Student: The target is Immunity protein 74 of a polymorphic toxin system, from Pseudomonadota.

Target sequence: MTYTVLMVSRGEIVLSDGKRTVRAPGEALSSGVDNGPAFVVYVDSMKYVEPQGDGETIDNATREAVISAITDYFLSRRTTVDFES

Starting antibody Fv, numbered sequentially along each chain: VH: EVQLVESGPALVKPTQTLTLTCSFSGFSITTGYTKASWIRQPPGKALEWLALINLYSDLDYITYSSSLKTRLTISKDTSKSQVVLTMTNMDPVDTATYYCARSQLIGPSFIRGMDLWGRGTLVTVSS VL: QPVLTQPPSASGTPGQRVTISCSGSSSNIEKGSVSWYQQVPGTAPKLLIYGNNNRASGVPDRFSGSKSATSASLAISGLQSEDEADYYCAAKDRSLRREIVFGGGTKLTVL

This is the structural model for those sequences.
């Protein structure tokens, strides 16, 4: 399955694979002097959301696909992202 | 067999630059969401985290200890499965065992701590 | 002083339950995840607890972690002689650009 980033806000990223939509909570960060990340994603709080989901926690296979899509999204913009619990 | 090994000089003179290498073996560092850290421990004292670098992307994501950041540089060579730490202007108070450690953020268990450590290398800074 | 504060020592007898505290702040323990490490003298640290209360692979279930507000706690039930070691808490600190901070360590003696 392949997820595409649909939207990035200061507090979340929304993604879809054409079937389901995932909300990834996170936090936009100011550019650091130390090449710090532009965004932090909270990987334990990712959920399937409307219309095909009801806020249930995503499975491990979906989590891997979502993290890959998020990483590629920030990489294509020449920035980095970190993942926390 | 998965392991990390620290290498570098056992003795450094004050003002010199220390260069330490962490070599990873037994797993691919670029296919997991792996980060590497350097941690030091002066004899009989507490652990002190120094720096972190991501290994899963060709762009550098780096964090340094705020108290030491002007003296530290961390880098990676993913083709050699190595991470390198450089610390400038060494002083006798920097005498410590230096460890490298791995953390992984992705996988069935979501291990988010430093779950694999090297055995450490003692660096003595002597005038 | 360390950003995370631990008692410098703790002790117990075999079979007892011992608790080691880790005091932090809203910028680290409250908003983040706490990890605990065991260090037997002369060896590298070993991960015990991650994500506040999850045991690392191979860690006996008599080790447990918890967190409340700005404090975390490591509990060891059924204390055994091999539990004699130094114990460190760790967390990311948002006021320090999410760098990792360790507690000062607690030397546990098994009497």

Tutor: Every structure and binding effect we discuss is computed rather than measured.

Student: Would H:L59E with H:L105G alter binding?

Tutor: Yes, predicted binding is far weaker. H:L59 rests against the target's L75, R78, T79 and T80, and H:L105 against F83. The variant has no reliable pose; removing both hydrophobic side chains may be why.

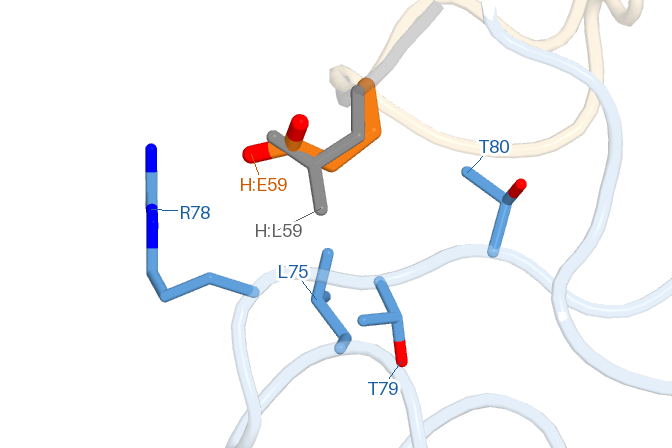
H:L59E overlaid on the earlier pose near L75, R78, T79 and T80, with the old side chain gray, the new orange and target residues blue. Each close-up shows one of several predicted models, with close polar atoms joined by dashes; some don't hold up in repeat predictions, and the text doesn't count them.

Student: How do H:P108Y and L:R98Y affect recognition?

Tutor: Modelled recognition suffers greatly. H:P108 only grazes the target's N60, but L:R98 forms salt bridges with E27 and E84, hydrogen-bonds to Y42 and contacts V40. No dependable pose emerges. I suspect the lost charge, though neither change is isolated.

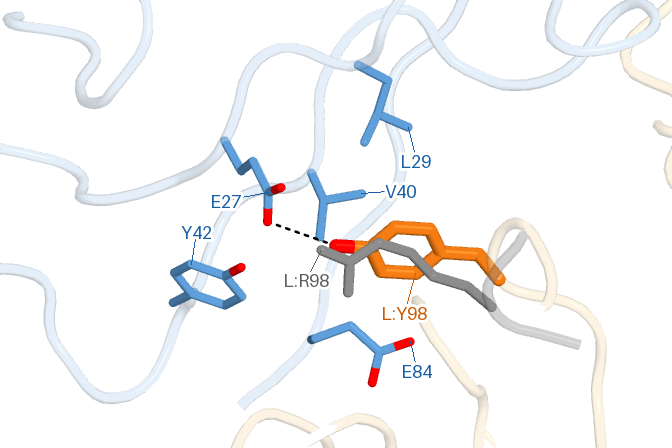
L:R98Y with the target's E27, V40, Y42 and E84.

Student: Is H:R112Q likely to gain or lose affinity?

Tutor: Neither; predicted affinity holds, so we keep the starting design. This CDR-H3 arginine has no stable contact. Glutamine touches the target's S85 and hydrogen-bonds to its backbone, apparently to little benefit.

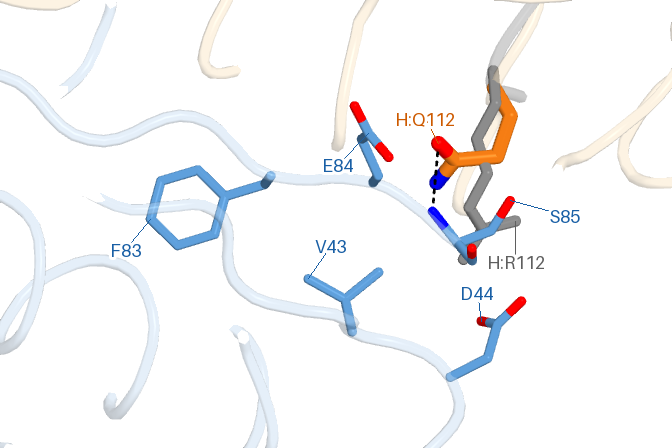
H:R112Q with the target's V43, F83, E84 and S85.

Student: What would you anticipate from L:S33T with L:R98V?

Tutor: A steep predicted decline. L:S33 hydrogen-bonds to the target's S85, which threonine could in principle also do, whereas valine cannot replace the salt bridges of L:R98. That suggests the arginine matters, but the pose is too uncertain to tell.

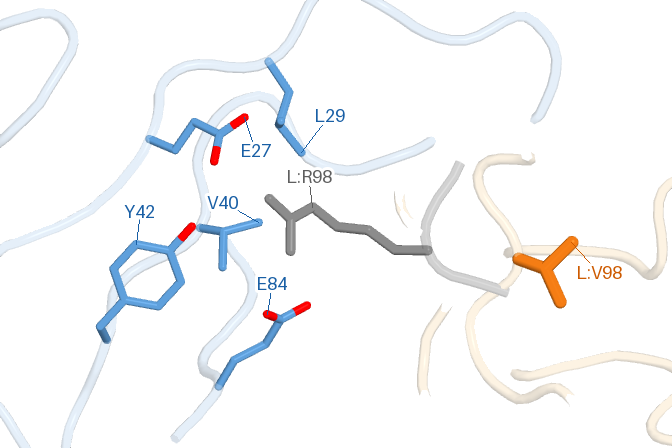
L:R98V overlaid on the earlier pose near the target's E27, Y42 and E84.

Student: Would H:L105I with L:R97N bind any differently?

Tutor: Essentially no differently in the model, and neither is kept. Isoleucine preserves the hydrophobic contact with the target's F83. L:R97, unlike its CDR-L3 neighbor, has no lasting contact to lose, and asparagine merely brushes V33.

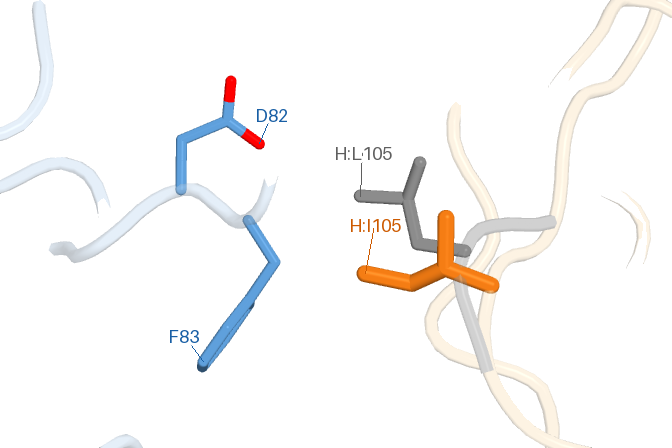
H:L105I with the target's D82 and F83.

Student: Help me understand what H:R112F does to recognition.

Tutor: Predicted recognition improves, making this the working design. The unengaged arginine becomes a ring that just reaches the target's S85. So faint a contact doesn't explain the gain.

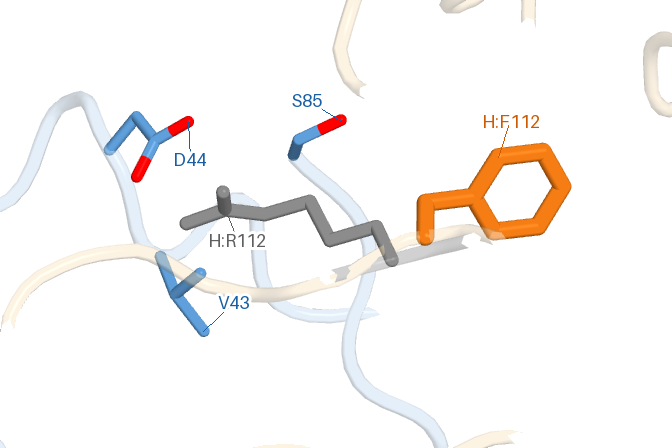
H:R112F with the target's V43, D44 and S85.

Student: Assess the affinity with H:Y61N and L:S33D.

Tutor: A gain is predicted, and both join the working design. In CDR-H2, tyrosine lies against the target's G36, P37, T80 and D82, hydrogen-bonding to D82. Asparagine keeps that bond, still contacts P37 and T80, and adds a bond to T80, so a compact amide may suit this spot. L:D33 retains serine's bond to S85, while L:K92 loses its salt bridge to D82. Either change could be responsible.

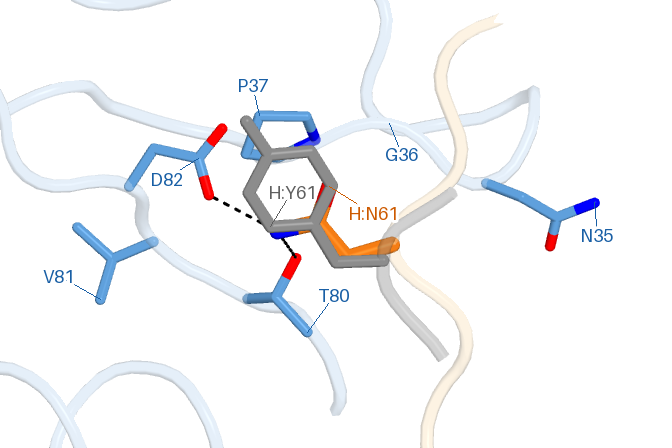
H:Y61N with the target's G36, P37, T80 and D82.

Student: What do you expect from H:L59Y with H:S109I?

Tutor: A decline in modelled binding. Tyrosine hydrogen-bonds to the target's R78 but gives up leucine's contacts with L75 and T79. H:S109 scarcely meets D44 and R63; isoleucine bonds to R63 through its backbone. H:Y33 also leaves I67. The new hydrogen bonds perhaps fail to repay the lost hydrophobic packing.

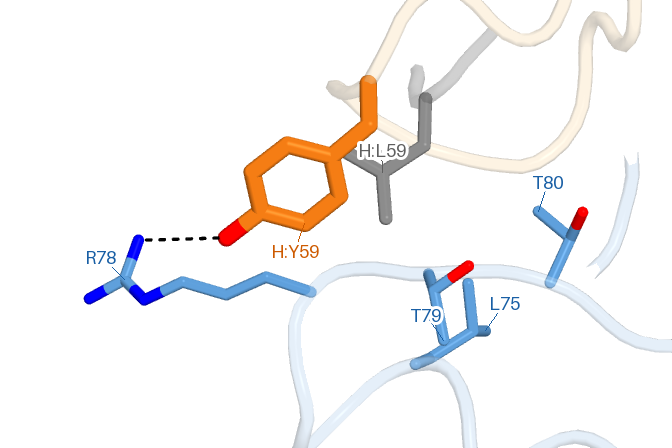
H:L59Y with the target's L75, R78, T79 and T80.

Student: Would H:N61R with H:F110M shift binding?

Tutor: Yes, computed binding is much weaker. Arginine bonds to the target's T80 and the G36 backbone, but drops asparagine's contacts with P37 and D82. In CDR-H3, methionine sits against R63 and I67, where phenylalanine met F83 and E84. H:L59 loses L75 too, so the damage may be spread across several sites.

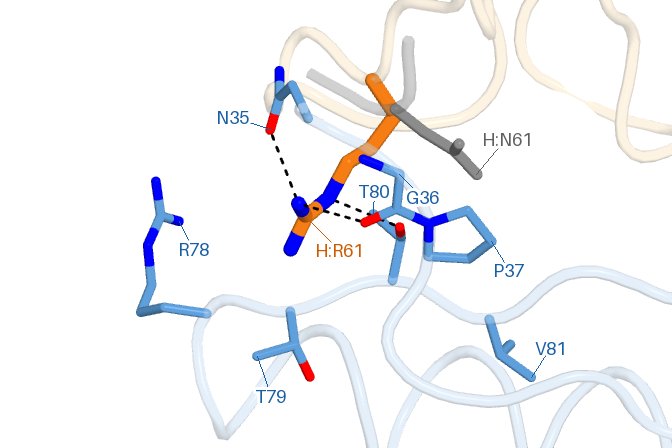
H:N61R with the target's G36, P37 and T80.

Student: I wonder how H:N61S and H:P108L affect recognition.

Tutor: It suffers in the prediction. Serine still touches the target's T80 but loses P37 and the hydrogen bonds to T80 and D82, perhaps being too short. Leucine contacts N60, while proline's backbone bond to R63 disappears. Either loss could contribute.

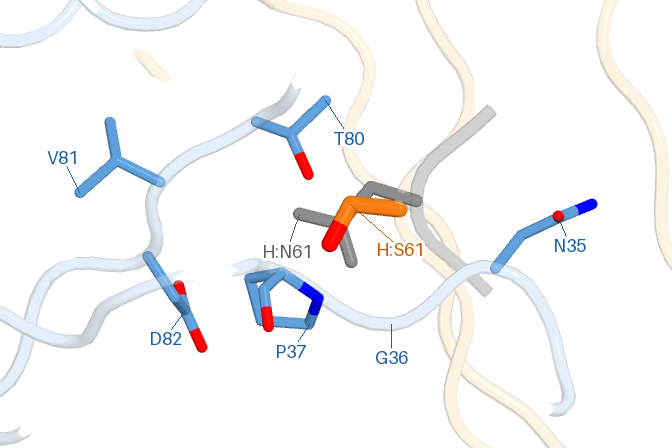
H:N61S with the target's P37, T80 and D82.

Student: Should H:L105E with L:R98H gain or lose affinity?

Tutor: A large loss is predicted. H:L105, currently against the target's I67, becomes a negative charge near D82, which should repel it. Histidine contacts L29 and V40 but lacks arginine's salt bridges to E27 and E84 and its bond to Y42. Both changes seem ill suited to this acidic surface.

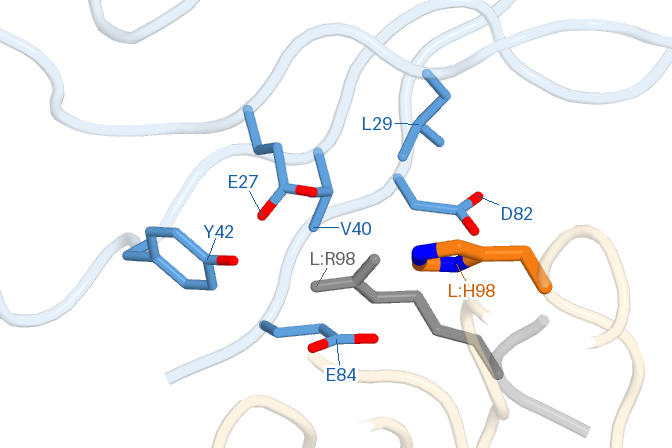
L:R98H with the target's E27, L29, V40, Y42 and E84.

Student: And if you tried H:T34D with L:G32S?

Tutor: An improvement is predicted, and both enter the working design. Neither position makes a steady contact before or after. However, neighboring H:Y33 gains a hydrogen bond to the target's T71 and contact with F83, and H:F110 reaches V43. The effect may be indirect, through the shape of CDR-H1 or CDR-L1.

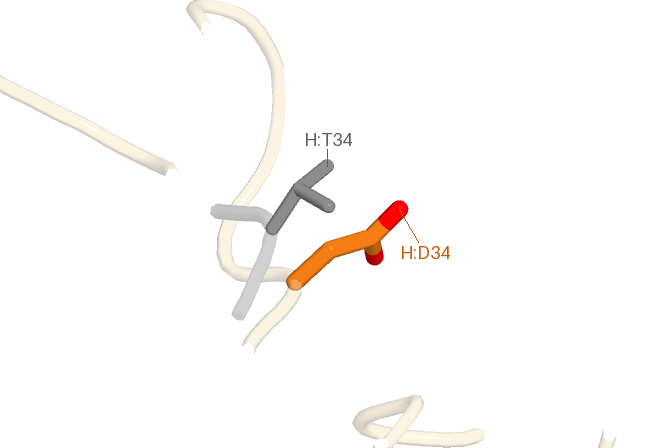
H:T34D, with no target residue close enough to draw.

Student: Would H:Y33F with H:F110D make a difference to binding?

Tutor: Yes, it is predicted to be far weaker, with no trustworthy pose. H:Y33 contacts the target's I67, T71 and F83, and phenylalanine lacks the hydroxyl for bonding to T71. H:F110 covers V43, I67 and F83, a hydrophobic patch where aspartate would probably be costly.

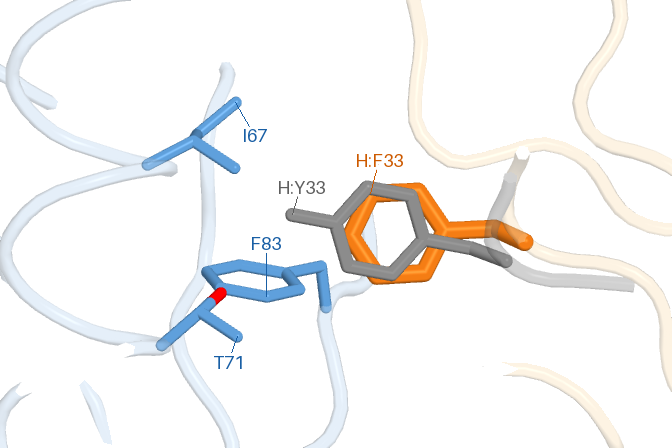
H:Y33F overlaid on the earlier pose near the target's I67, T71 and F83.

Student: What happens to recognition with H:L105V and H:F110I?

Tutor: Modelled recognition improves, and the working design takes both. Valine gives up leucine's marginal contact with the target's F83. Isoleucine rests on R63, leaving the patch phenylalanine covered. Now H:I106 takes I67 and F83, and H:F112 takes V43, although H:Y33 loses F83 and its T71 bond. The smaller side chains may let CDR-H3 repack more favorably.

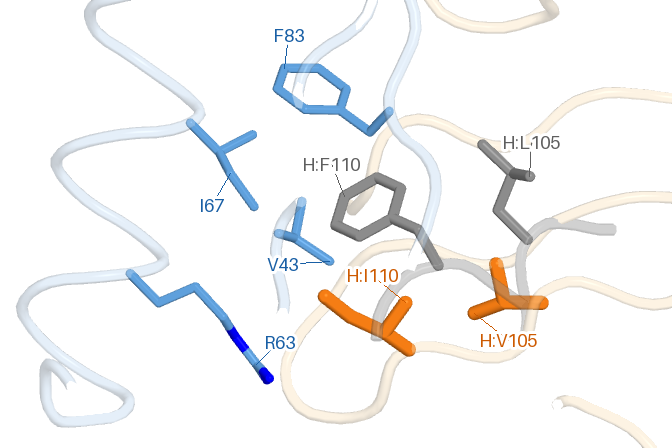
H:F110I and H:L105V with the target's V43, R63, I67 and F83.

Student: Assess the affinity with H:Y33R and H:N61R.

Tutor: A loss is predicted. H:R33 bonds to the target's T71 but loses tyrosine's contact with I67. H:R61 replaces asparagine's hydrogen bond to D82 with a salt bridge, yet H:I62 loses its backbone bond to N35. Both designs with H:R61 fare worse, possibly because its length disturbs the fit, though it never appears alone.

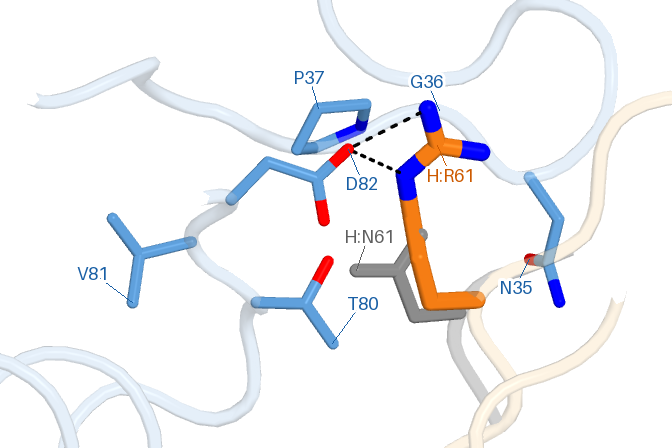
H:N61R with the target's N35, G36, P37, T80 and D82.

Student: Which design comes out best overall?

Tutor: The one carrying H:T34D, H:Y61N, H:L105V, H:F110I, H:R112F, L:G32S and L:S33D. It has a confidently modelled interface and is predicted to bind far better than the start.

Final sequence: VH: EVQLVESGPALVKPTQTLTLTCSFSGFSITTGYDKASWIRQPPGKALEWLALINLYSDLDNITYSSSLKTRLTISKDTSKSQVVLTMTNMDPVDTATYYCARSQVIGPSIIFGMDLWGRGTLVTVSS VL: QPVLTQPPSASGTPGQRVTISCSGSSSNIEKSDVSWYQQVPGTAPKLLIYGNNNRASGVPDRFSGSKSATSASLAISGLQSEDEADYYCAAKDRSLRREIVFGGGTKLTVL

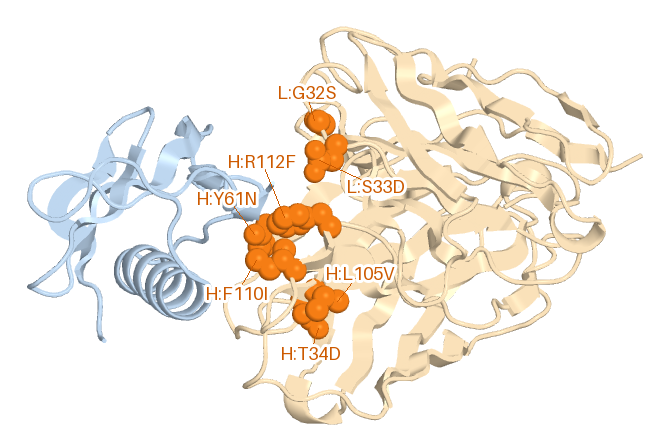
The final complex, target pale blue and binder pale orange, with changed side chains as orange spheres.

Student: So what does this target want from a binder?

Tutor: The predictions favor positive side chains facing its acidic strands: L:R98 at E27 and E84, L:R94 at E27, L:K92 at E84 and H:K35 at D82.

They also favor hydrophobic cover. H:I106 and H:F112 share the V43, I67 and F83 patch, with H:I110 against R63. Along the helix and the following loop, H:Y33 and H:Y56 meet T71, and H:L59 spans L75 and R78 to T80. Compact polar residues suit H:61, where asparagine bonds to D82 beside the H:I62 backbone bond to N35, and L:33, which bonds to S85.

They argue against replacing L:R98 or H:L59, putting acids at H:105 or H:110, and using arginine or serine at H:61. Those warnings all come from paired changes, so each remains an inference.